# Side-chain swaps in a nanobody against Pyrococcus abyssi eIF2α

The target is the alpha subunit of translation initiation factor 2 from Pyrococcus abyssi, part of the factor that delivers initiator tRNA to the ribosome.

Target sequence: AREYPEEGEFVVATVKRIHNYGAFLELDEYPGKEAFMHISEVASTWVRNIRDYLKEGQKVVAKVIRVDPRKGHIDLSLRRVTQQQRKAKLQEFKRAQKAENLLKLAAEKLGKDFETAWREVWVPLEEEWGEVYAAFEDAAKDGIDVLKGHVPDEWLPVLKEIIDNYVEVPTVTIDAEFEITVPKPNGVEIIKEALIRARDRANKEKDVEVKFTYLGAPRYRIDITAPDYYKAEEVLESIAEEILRVIKEAGGEATLLRKEK

The site is mostly helical, with leucines and a tyrosine set among many lysines and several glutamates. The binder is a nanobody (VHH) of 124 residues.

Starting design: QVQLQESGGGLVQAGGSLRLSCAASGEIFYNFAMGWYRQAPGKEREFVAAITSGGSTYYADSVKGRFTISRDNAKNTVYLQMNSLKPEDTAVYYCAASLSGSWDQGVPDEYDWWGQGTQVTVSS

Backbone model:
Amino acid sequence: AREYPEEGEFVVATVKRIHNYGAFLELDEYPGKEAFMHISEVASTWVRNIRDYLKEGQKVVAKVIRVDPRKGHIDLSLRRVTQQQRKAKLQEFKRAQKAENLLKLAAEKLGKDFETAWREVWVPLEEEWGEVYAAFEDAAKDGIDVLKGHVPDEWLPVLKEIIDNYVEVPTVTIDAEFEITVPKPNGVEIIKEALIRARDRANKEKDVEVKFTYLGAPRYRIDITAPDYYKAEEVLESIAEEILRVIKEAGGEATLLRKEK
Amino acid sequence: QVQLQESGGGLVQAGGSLRLSCAASGEIFYNFAMGWYRQAPGKEREFVAAITSGGSTYYADSVKGRFTISRDNAKNTVYLQMNSLKPEDTAVYYCAASLSGSWDQGVPDEYDWWGQGTQVTVSS
């Protein structure tokens, strides 16, 4: 764990005091560290009144432009942060907050203080995954055993419970269309039963969701949500094979229409 | 998975009151920032009110003074008391929750979970 930020690092900081020549900020990610932002670094345009841009208590994303650990000086810039860099840092910061809140709950359940949870769980996971929430996402996707060997075993059951309840696996959604006809008096019911059966079988898979939408004879849309595009395509192929087989056995025709996208 | 379930919607005469509730599953409710959003037919979803984990409240200008957001952490429930209702308050109301907590300003893109919504209809 670093005591000071590095030059070039993007940080979240809270404005504490404002003067004509600049502002002093606390670094939210580095407890006890104060930094300075010179008025020339507040905006890319000429700043006449710093209070038009900053107010006390405001959180900002700033770039560290100088660090002098011997004197304890840290200089920040707001104008050197692009909109994209600000958005990325905010997302990173929020993900860290989520992970911290979940770890606090785990510590409460085990009767441990947060300092112990930080040392035994946060630090090792941050070192190995770069970001603790990413480790939680991997555990949600691939099971708690991915954390084995990185944190003490006593944490695994409680982390599994918390991750299963609060961490969603990132997913993708693809869509495609079927053209399905069954030239019989009960053809629509045969099609409906086939779609429902295929949907229900696919939905038994972890982190997979399938939905059919009737577009008007003979067209049906399928939407598949899955952890990645490879899995989504695999599920689509499996469903198509089942539907083709069942509809052909019933005397009908089914065709999968794929989009380029 | 965290689930949010809204209740308390319905039909009410203009000038009346309704109280919406949103029950959240899980043991970590006290760390959630909670919000209410609404969407009228043909309009984009809009912010109504938010309450941070620490209890600070924020309101859209269109509802300030008429609506009150509150939370009961023991019951894992957030409430929206809606007074002096107007026909333009007619919408589906959604509850939302965020684990990231204490960031300034409730923002829809920062909420992790959403409810299914409850219909509020205000007749003239």
């Amino acid at each position: 764990a670093r005591e000071y930020p590095e030059e070039g690092e993007f940080v979240v900081a809270t404005v504490k005091r404002i003067h004509n020549y600049g502002a002093f900020l606390e670094l939210d990610e580095y407890p006890g560290k104060e930094a300075f932002m010179h008025i020339s670094e507040v905006a890319s345009t000429w700043v006449r009144n710093i209070r038009d841009y900053l107010k006390e208590g405001q959180k900002v994303v700033a770039k560290v432009i100088r660090v002098d650990p011997r004197k304890g000086h840290i200089d920040l810039s707001l104008r050197r942060v692009t909109q994209q860099q600000r958005k990325a840092k905010l997302q990173e910061f929020k993900r860290a907050q989520k992970a911290e809140n979940l770890l606090k709950l785990a510590a409460e359940k085990l009767g441990k203080d947060f300092e112990t949870a930080w040392r035994e769980v946060w630090v090792p996971l941050e070192e190995e995954w770069g970001e603790v929430y990413a480790a939680f996402e991997d555990a949600a996707k691939d099971g708690i055993d991915v954390l084995k060997g990185h944190v003490p075993d006593e944490w695994l059951p409680v982390l599994k419970e918390i991750i299963d309840n609060y961490v969603e696996v990132p997913t993708v959604t693809i869509d495609a269309e079927f053209e399905i006809t069954v030239p019989k008096p009960n053809g629509v019911e045969i099609i409906k039963e086939a779609l429902i059966r295929a949907r229900d079988r696919a939905n038994k898979e972890k982190d997979v969701e399938v939905k059919f939408t009737y577009l008007g004879a003979p067209r049906y849309r399928i939407d598949i949500t899955a952890p990645d595009y490879y899995k989504a395509e695999e599920v689509l192929e499996s469903i198509a094979e089942e539907i083709l087989r069942v509809i052909k056995e019933a005397g009908g025709e089914a065709t999968l229409l794929r989009k380029e996208k | 998975q965290v689930q949010l379930q809204e209740s308390g919607g319905g039909l009410v005469q203009a000038g009346g009151s309704l109280r919406l509730s949103c029950a959240a599953s899980g043991e970590i409710f006290y760390n959630f920032a909670m919000g209410w959003y609404r969407q009228a037919p043909g309009k984009e979803r809009e912010f109504v009110a938010a309450i941070t984990s620490g209890g600070s409240t924020y309101y859209a200008d269109s509802v300030k003074g008429r609506f009150t957001i509150s939370r009961d952490n023991a019951k894992n429930t957030v409430y929206l008391q809606m007074n002096s209702l107007k026909p333009e308050d007619t919408a589906v109301y959604y509850c939302a929750a965020s684990l990231s907590g204490s960031w300034d300003q409730g923002v829809p893109d920062e909420y992790d979970w959403w409810g299914q919504g409850t219909q509020v209809t205000v007749s003239s």

Residues are numbered sequentially along each chain, without an antibody numbering scheme. At the start, the binder's CDR1 loop lay against target Leu105, Glu108, Lys109 and Tyr166, while CDR3 covered the region around target Lys94, Lys98 and Leu102.

All structures and outcomes here were computed, and none was measured. Each round was compared with the best design so far, called the parent.

## Round 1: Asn31His

Swapping CDR1 Asn31 for histidine left predicted binding essentially unchanged. The asparagine had rested against target Asn101, whereas the histidine only grazed Asn101, Lys104, Leu105 and Glu108. Having more neighbours apparently offered little without close packing. The starting design remained the parent.

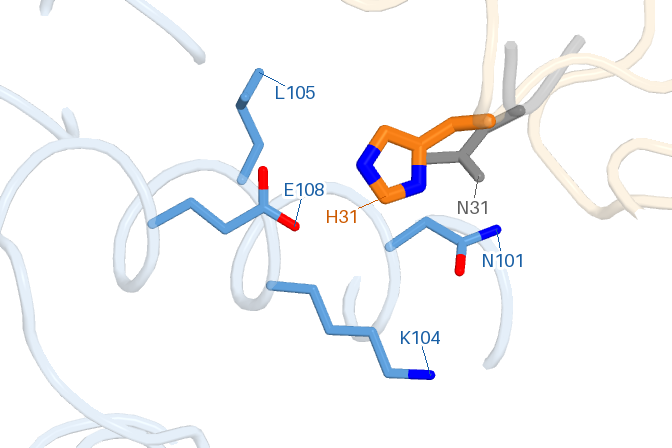
Asn31His, with the old side chain in gray, the new one in orange, and target Asn101, Lys104, Leu105 and Glu108 in blue. Only one of the repeated predictions is pictured each time, with dashes for its possible hydrogen bonds; the discussion ignores those that don't recur across predictions.

## Round 2: Trp103Lys

The CDR3 swap Trp103Lys ranked worse and was dropped. The tryptophan had lain against target Val12, Lys59, Leu90, Phe93 and Lys94. The lysine variant could not be placed reliably, so its contacts are unknown. Plausibly, it gave up a broad hydrophobic surface while bringing positive charge toward the target's lysines.

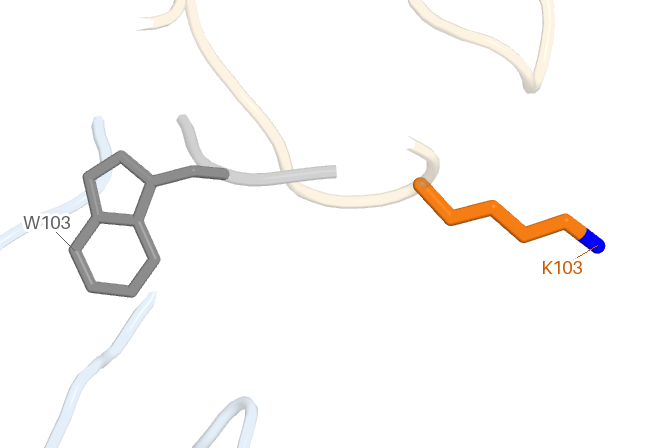
Trp103Lys, with the old binder laid onto the new pose.

## Round 3: Asn31Phe

With phenylalanine at CDR1 position 31, the design came out far ahead in the prediction. The ring kept the asparagine's contact with target Asn101 and added Lys104, whose long hydrocarbon stem can support an aromatic group. Larger and less polar than histidine, phenylalanine may simply cover this surface better.

The pose also shifted. Binder Ser102 gained a hydrogen bond to target Gln97 and binder Asp104 a salt bridge to target Lys59, while binder Trp103 left target Val12, Lys59 and Leu90. Some of the gain may therefore reflect this rearrangement. Asn31Phe was carried forward.

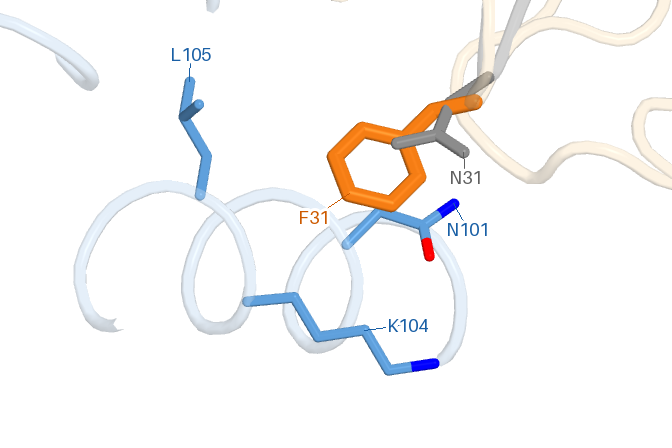
Asn31Phe beside target Asn101, Lys104 and Leu105.

## Round 4: Tyr30Lys

Tyr30Lys, in CDR1, ranked level with the parent and was not kept. A salt bridge to target Glu108 replaced the tyrosine's hydrogen bond to the same residue. Meanwhile, binder Ser100 and Ser102 lost their contacts with target Gln97, which may have offset any benefit from the charge pair.

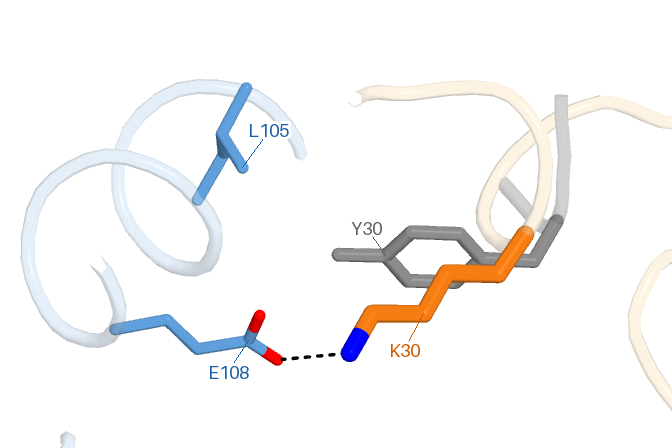
Tyr30Lys with target Leu105 and Glu108.

## Round 5: Tyr30Arg

Arginine in place of the same Tyr30 was predicted to strengthen binding. It too exchanged the hydrogen bond for a salt bridge with target Glu108. Elsewhere, binder Asp104 gave up packing against target Lys59 and paired with Lys94.

Since lysine had also formed the Glu108 bridge, charge alone seems an insufficient explanation. Arginine's longer reach and flat guanidinium group may meet the carboxylate with less disturbance to the rest of the interface. Tyr30Arg joined the parent.

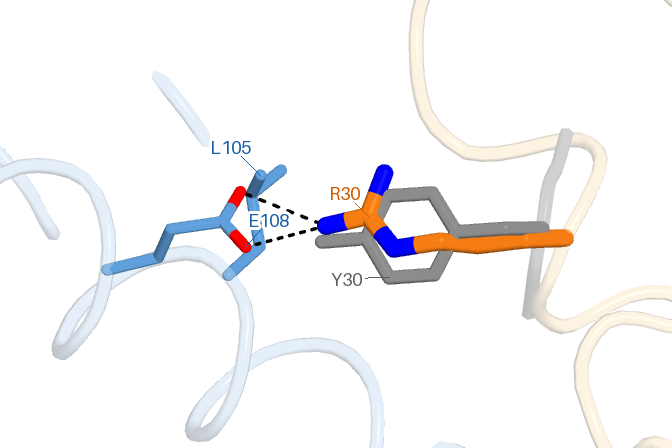
Tyr30Arg with target Leu105 and Glu108.

## Round 6: Ile28Leu

Predicted binding was about the same after the CDR1 swap Ile28Leu. In this parent the isoleucine touched target Tyr166, and leucine reached Leu102 and Leu105 as well. Either isomer appears to suit this hydrophobic patch, and extra contacts need not raise a design's rank. Ile28 stayed.

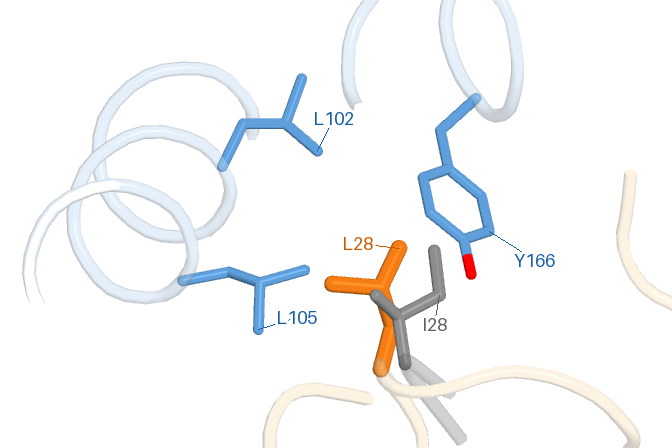
Ile28Leu among target Leu102, Leu105 and Tyr166.

## Round 7: Leu99Ser/Gln105Met

The CDR3 pair Leu99Ser/Gln105Met fell far behind in the prediction. Binder Leu99 had nestled against target Lys98 and Leu102. Serine retained Lys98 and a backbone hydrogen bond to target Asn101, but no longer reached Leu102. Binder Gln105 had only brushed target Arg86, and methionine found no lasting partner.

Lost hydrophobic packing at position 99 is the likelier cause, although neither swap was tested alone. Both were discarded.

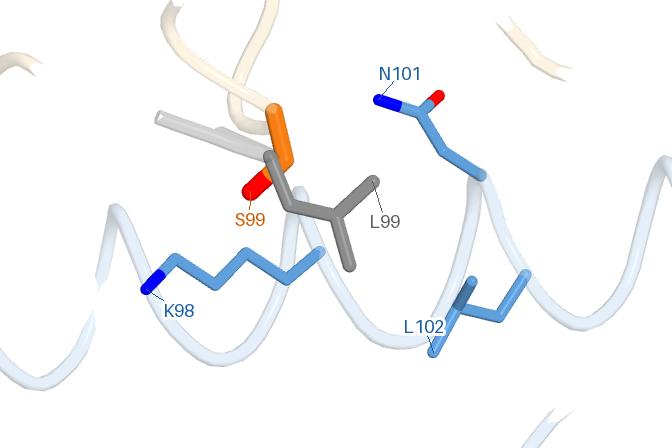
Leu99Ser with target Lys98, Asn101 and Leu102.

## Round 8: Glu27Met

Replacing CDR1 Glu27 with methionine greatly reduced predicted binding. The glutamate had leaned on target Leu105 and formed a salt bridge with Lys109, despite lying near the target's like-charged Glu161. No trustworthy pose emerged for the variant. Methionine cannot form that bridge, which suggests that the attraction mattered more than the nearby repulsion. The parent was retained.

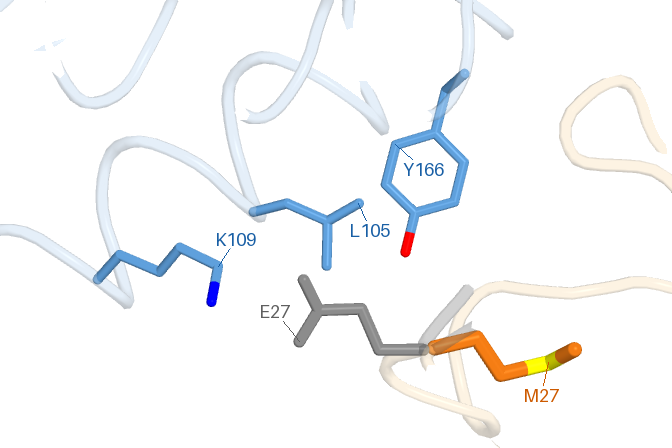
Glu27Met near target Leu105, Lys109 and Tyr166.

## Round 9: Glu27Asp/Gln105Glu

Together, Glu27Asp in CDR1 and Gln105Glu in CDR3 ranked slightly better. The shorter aspartate lost the packing on target Leu105 but kept the Lys109 bridge, still close to Glu161. It also hydrogen-bonded to target Tyr166 through both backbone and side chain.

Binder Glu105 had no stable contact, where glutamine had skimmed target Arg86, though added negative charge may suit so basic a site. The small gain cannot be assigned to either swap, and both were carried forward.

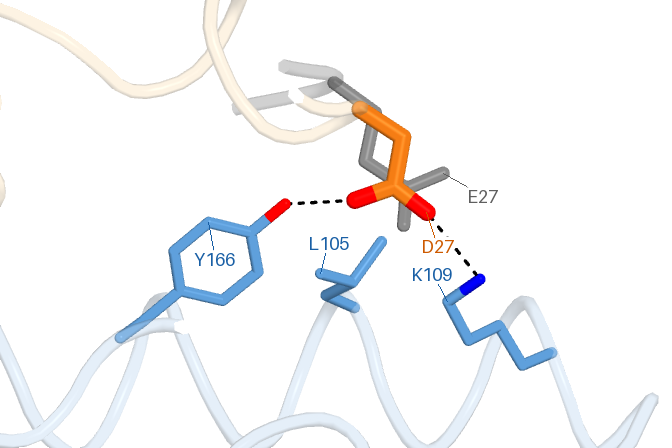
Glu27Asp near target Leu105, Lys109 and Tyr166.

## Round 10: Ser102Met

Ser102Met, in CDR3, made no real difference to predicted binding. The serine's hydrogen bonds to target Lys94 and Gln97 gave way to methionine packing against Phe93 and Lys94. This looks like an even trade of polar for nonpolar contact, and the swap was not adopted.

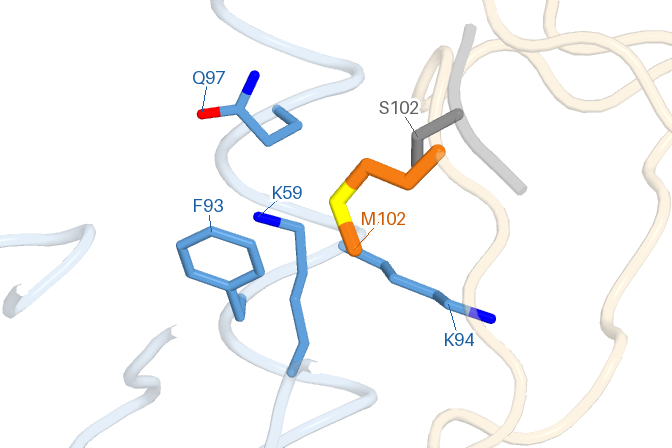
Ser102Met with target Lys59, Phe93, Lys94 and Gln97.

## Round 11: Glu110Tyr

The CDR3 variant Glu110Tyr came out even in the prediction. The glutamate had no consistent contact with the target, while tyrosine lay against target Lys94 and made a backbone hydrogen bond to it. Binder Glu105 also paired with target Arg86. Some packing was lost elsewhere, but the contacts do not clearly explain the tie. Glu110 remained.

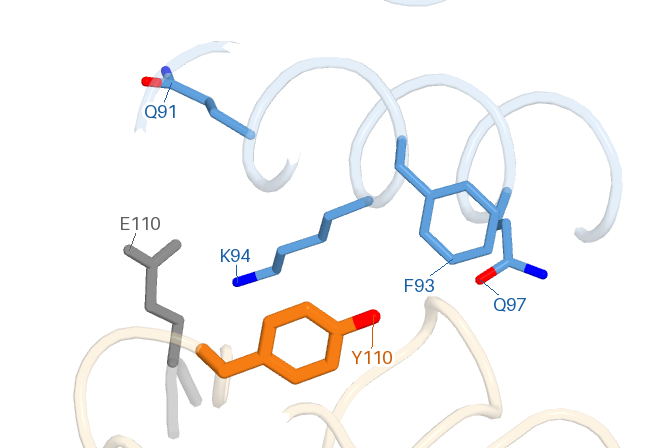
Glu110Tyr beside target Gln91, Phe93, Lys94 and Gln97.

## Round 12: Ser102Gln

Glutamine at CDR3 position 102 ranked about the same as the parent's serine. It hydrogen-bonded to target Lys59 and touched Phe93, in place of the bonds to Lys94 and Gln97. The longer polar side chain seems to have found different partners of similar worth, so the parent stood.

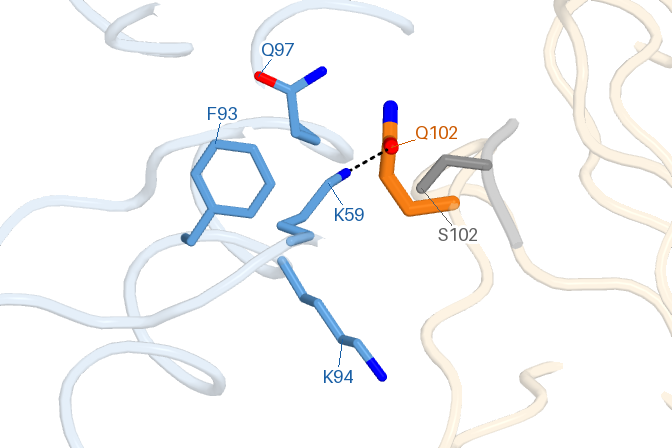
Ser102Gln with target Lys59, Phe93, Lys94 and Gln97.

## Round 13: Leu99Tyr

The CDR3 swap Leu99Tyr was predicted to weaken binding sharply and was rejected. Tyrosine still met target Lys98, but lost both the packing on Leu102 and the backbone hydrogen bond to Asn101. The pose moved, breaking hydrogen bonds between binder Gln1 and target Asn165, and between binder Asp27 and target Tyr166.

The ring was probably too bulky for the space that leucine filled. Both the serine and tyrosine variants lost target Leu102, which points to a need for the right shape here.

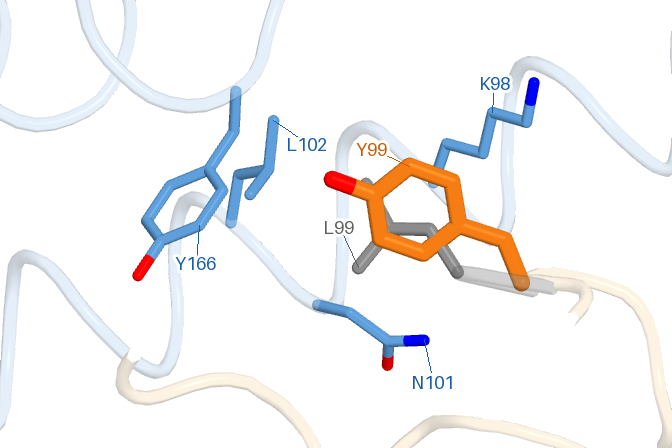
Leu99Tyr among target Lys98, Asn101, Leu102 and Tyr166.

## Round 14: Ser102Phe

With Ser102Phe in CDR3, predicted binding was effectively unchanged. The ring spread across target Lys59, Leu90, Phe93 and Lys94, at the expense of the serine's hydrogen bonds to Lys94 and Gln97. As with methionine, new packing appears only to have compensated for what was lost. Ser102 was kept.

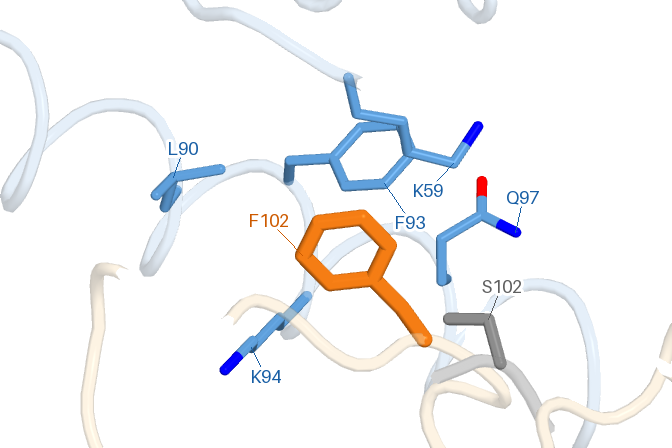
Ser102Phe with target Lys59, Leu90, Phe93, Lys94 and Gln97.

## The resulting design

The best design overall was the parent formed in round 9, carrying Glu27Asp/Tyr30Arg/Asn31Phe/Gln105Glu. It ranked far better than the start, and its interface was predicted with confidence.

Final sequence: QVQLQESGGGLVQAGGSLRLSCAASGDIFRFFAMGWYRQAPGKEREFVAAITSGGSTYYADSVKGRFTISRDNAKNTVYLQMNSLKPEDTAVYYCAASLSGSWDEGVPDEYDWWGQGTQVTVSS

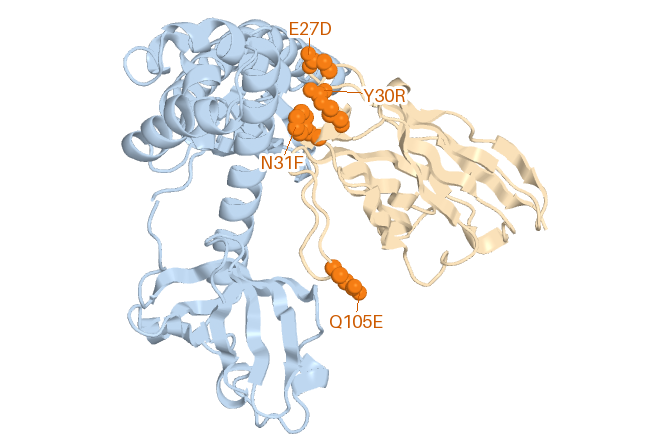
The whole final complex, with the target in pale blue, the binder in pale orange and the side chains that differ from the start as orange spheres.

## What this target wants from a binder

In CDR1, the predictions favor hydrophobic packing flanked by complementary charges. Phenylalanine at position 31, against target Asn101, Lys104 and Leu105, brought the largest predicted gain. Position 28 accepts isoleucine or leucine beside target Tyr166. Position 27 calls for an acid facing target Lys109, and position 30 for arginine facing target Glu108, where lysine brought no benefit.

In CDR3, they favor leucine at position 99, fitted against target Lys98 and Leu102. Binder Asp104 and Asp112 pair with target Lys94 and Lys98 in the final model, and binder Val2 and Trp113 rest on target Tyr166, although these positions were never varied. Position 102 tolerated small, large, polar and nonpolar side chains alike, and tyrosine at 110 added nothing.

The predictions argue against removing the acid at 27 or placing a bulky ring at 99, and probably against shrinking that leucine to serine. Lysine at 103 was also disfavored in the starting pose, where the tryptophan it replaced lay among the target's own lysines and hydrophobic side chains.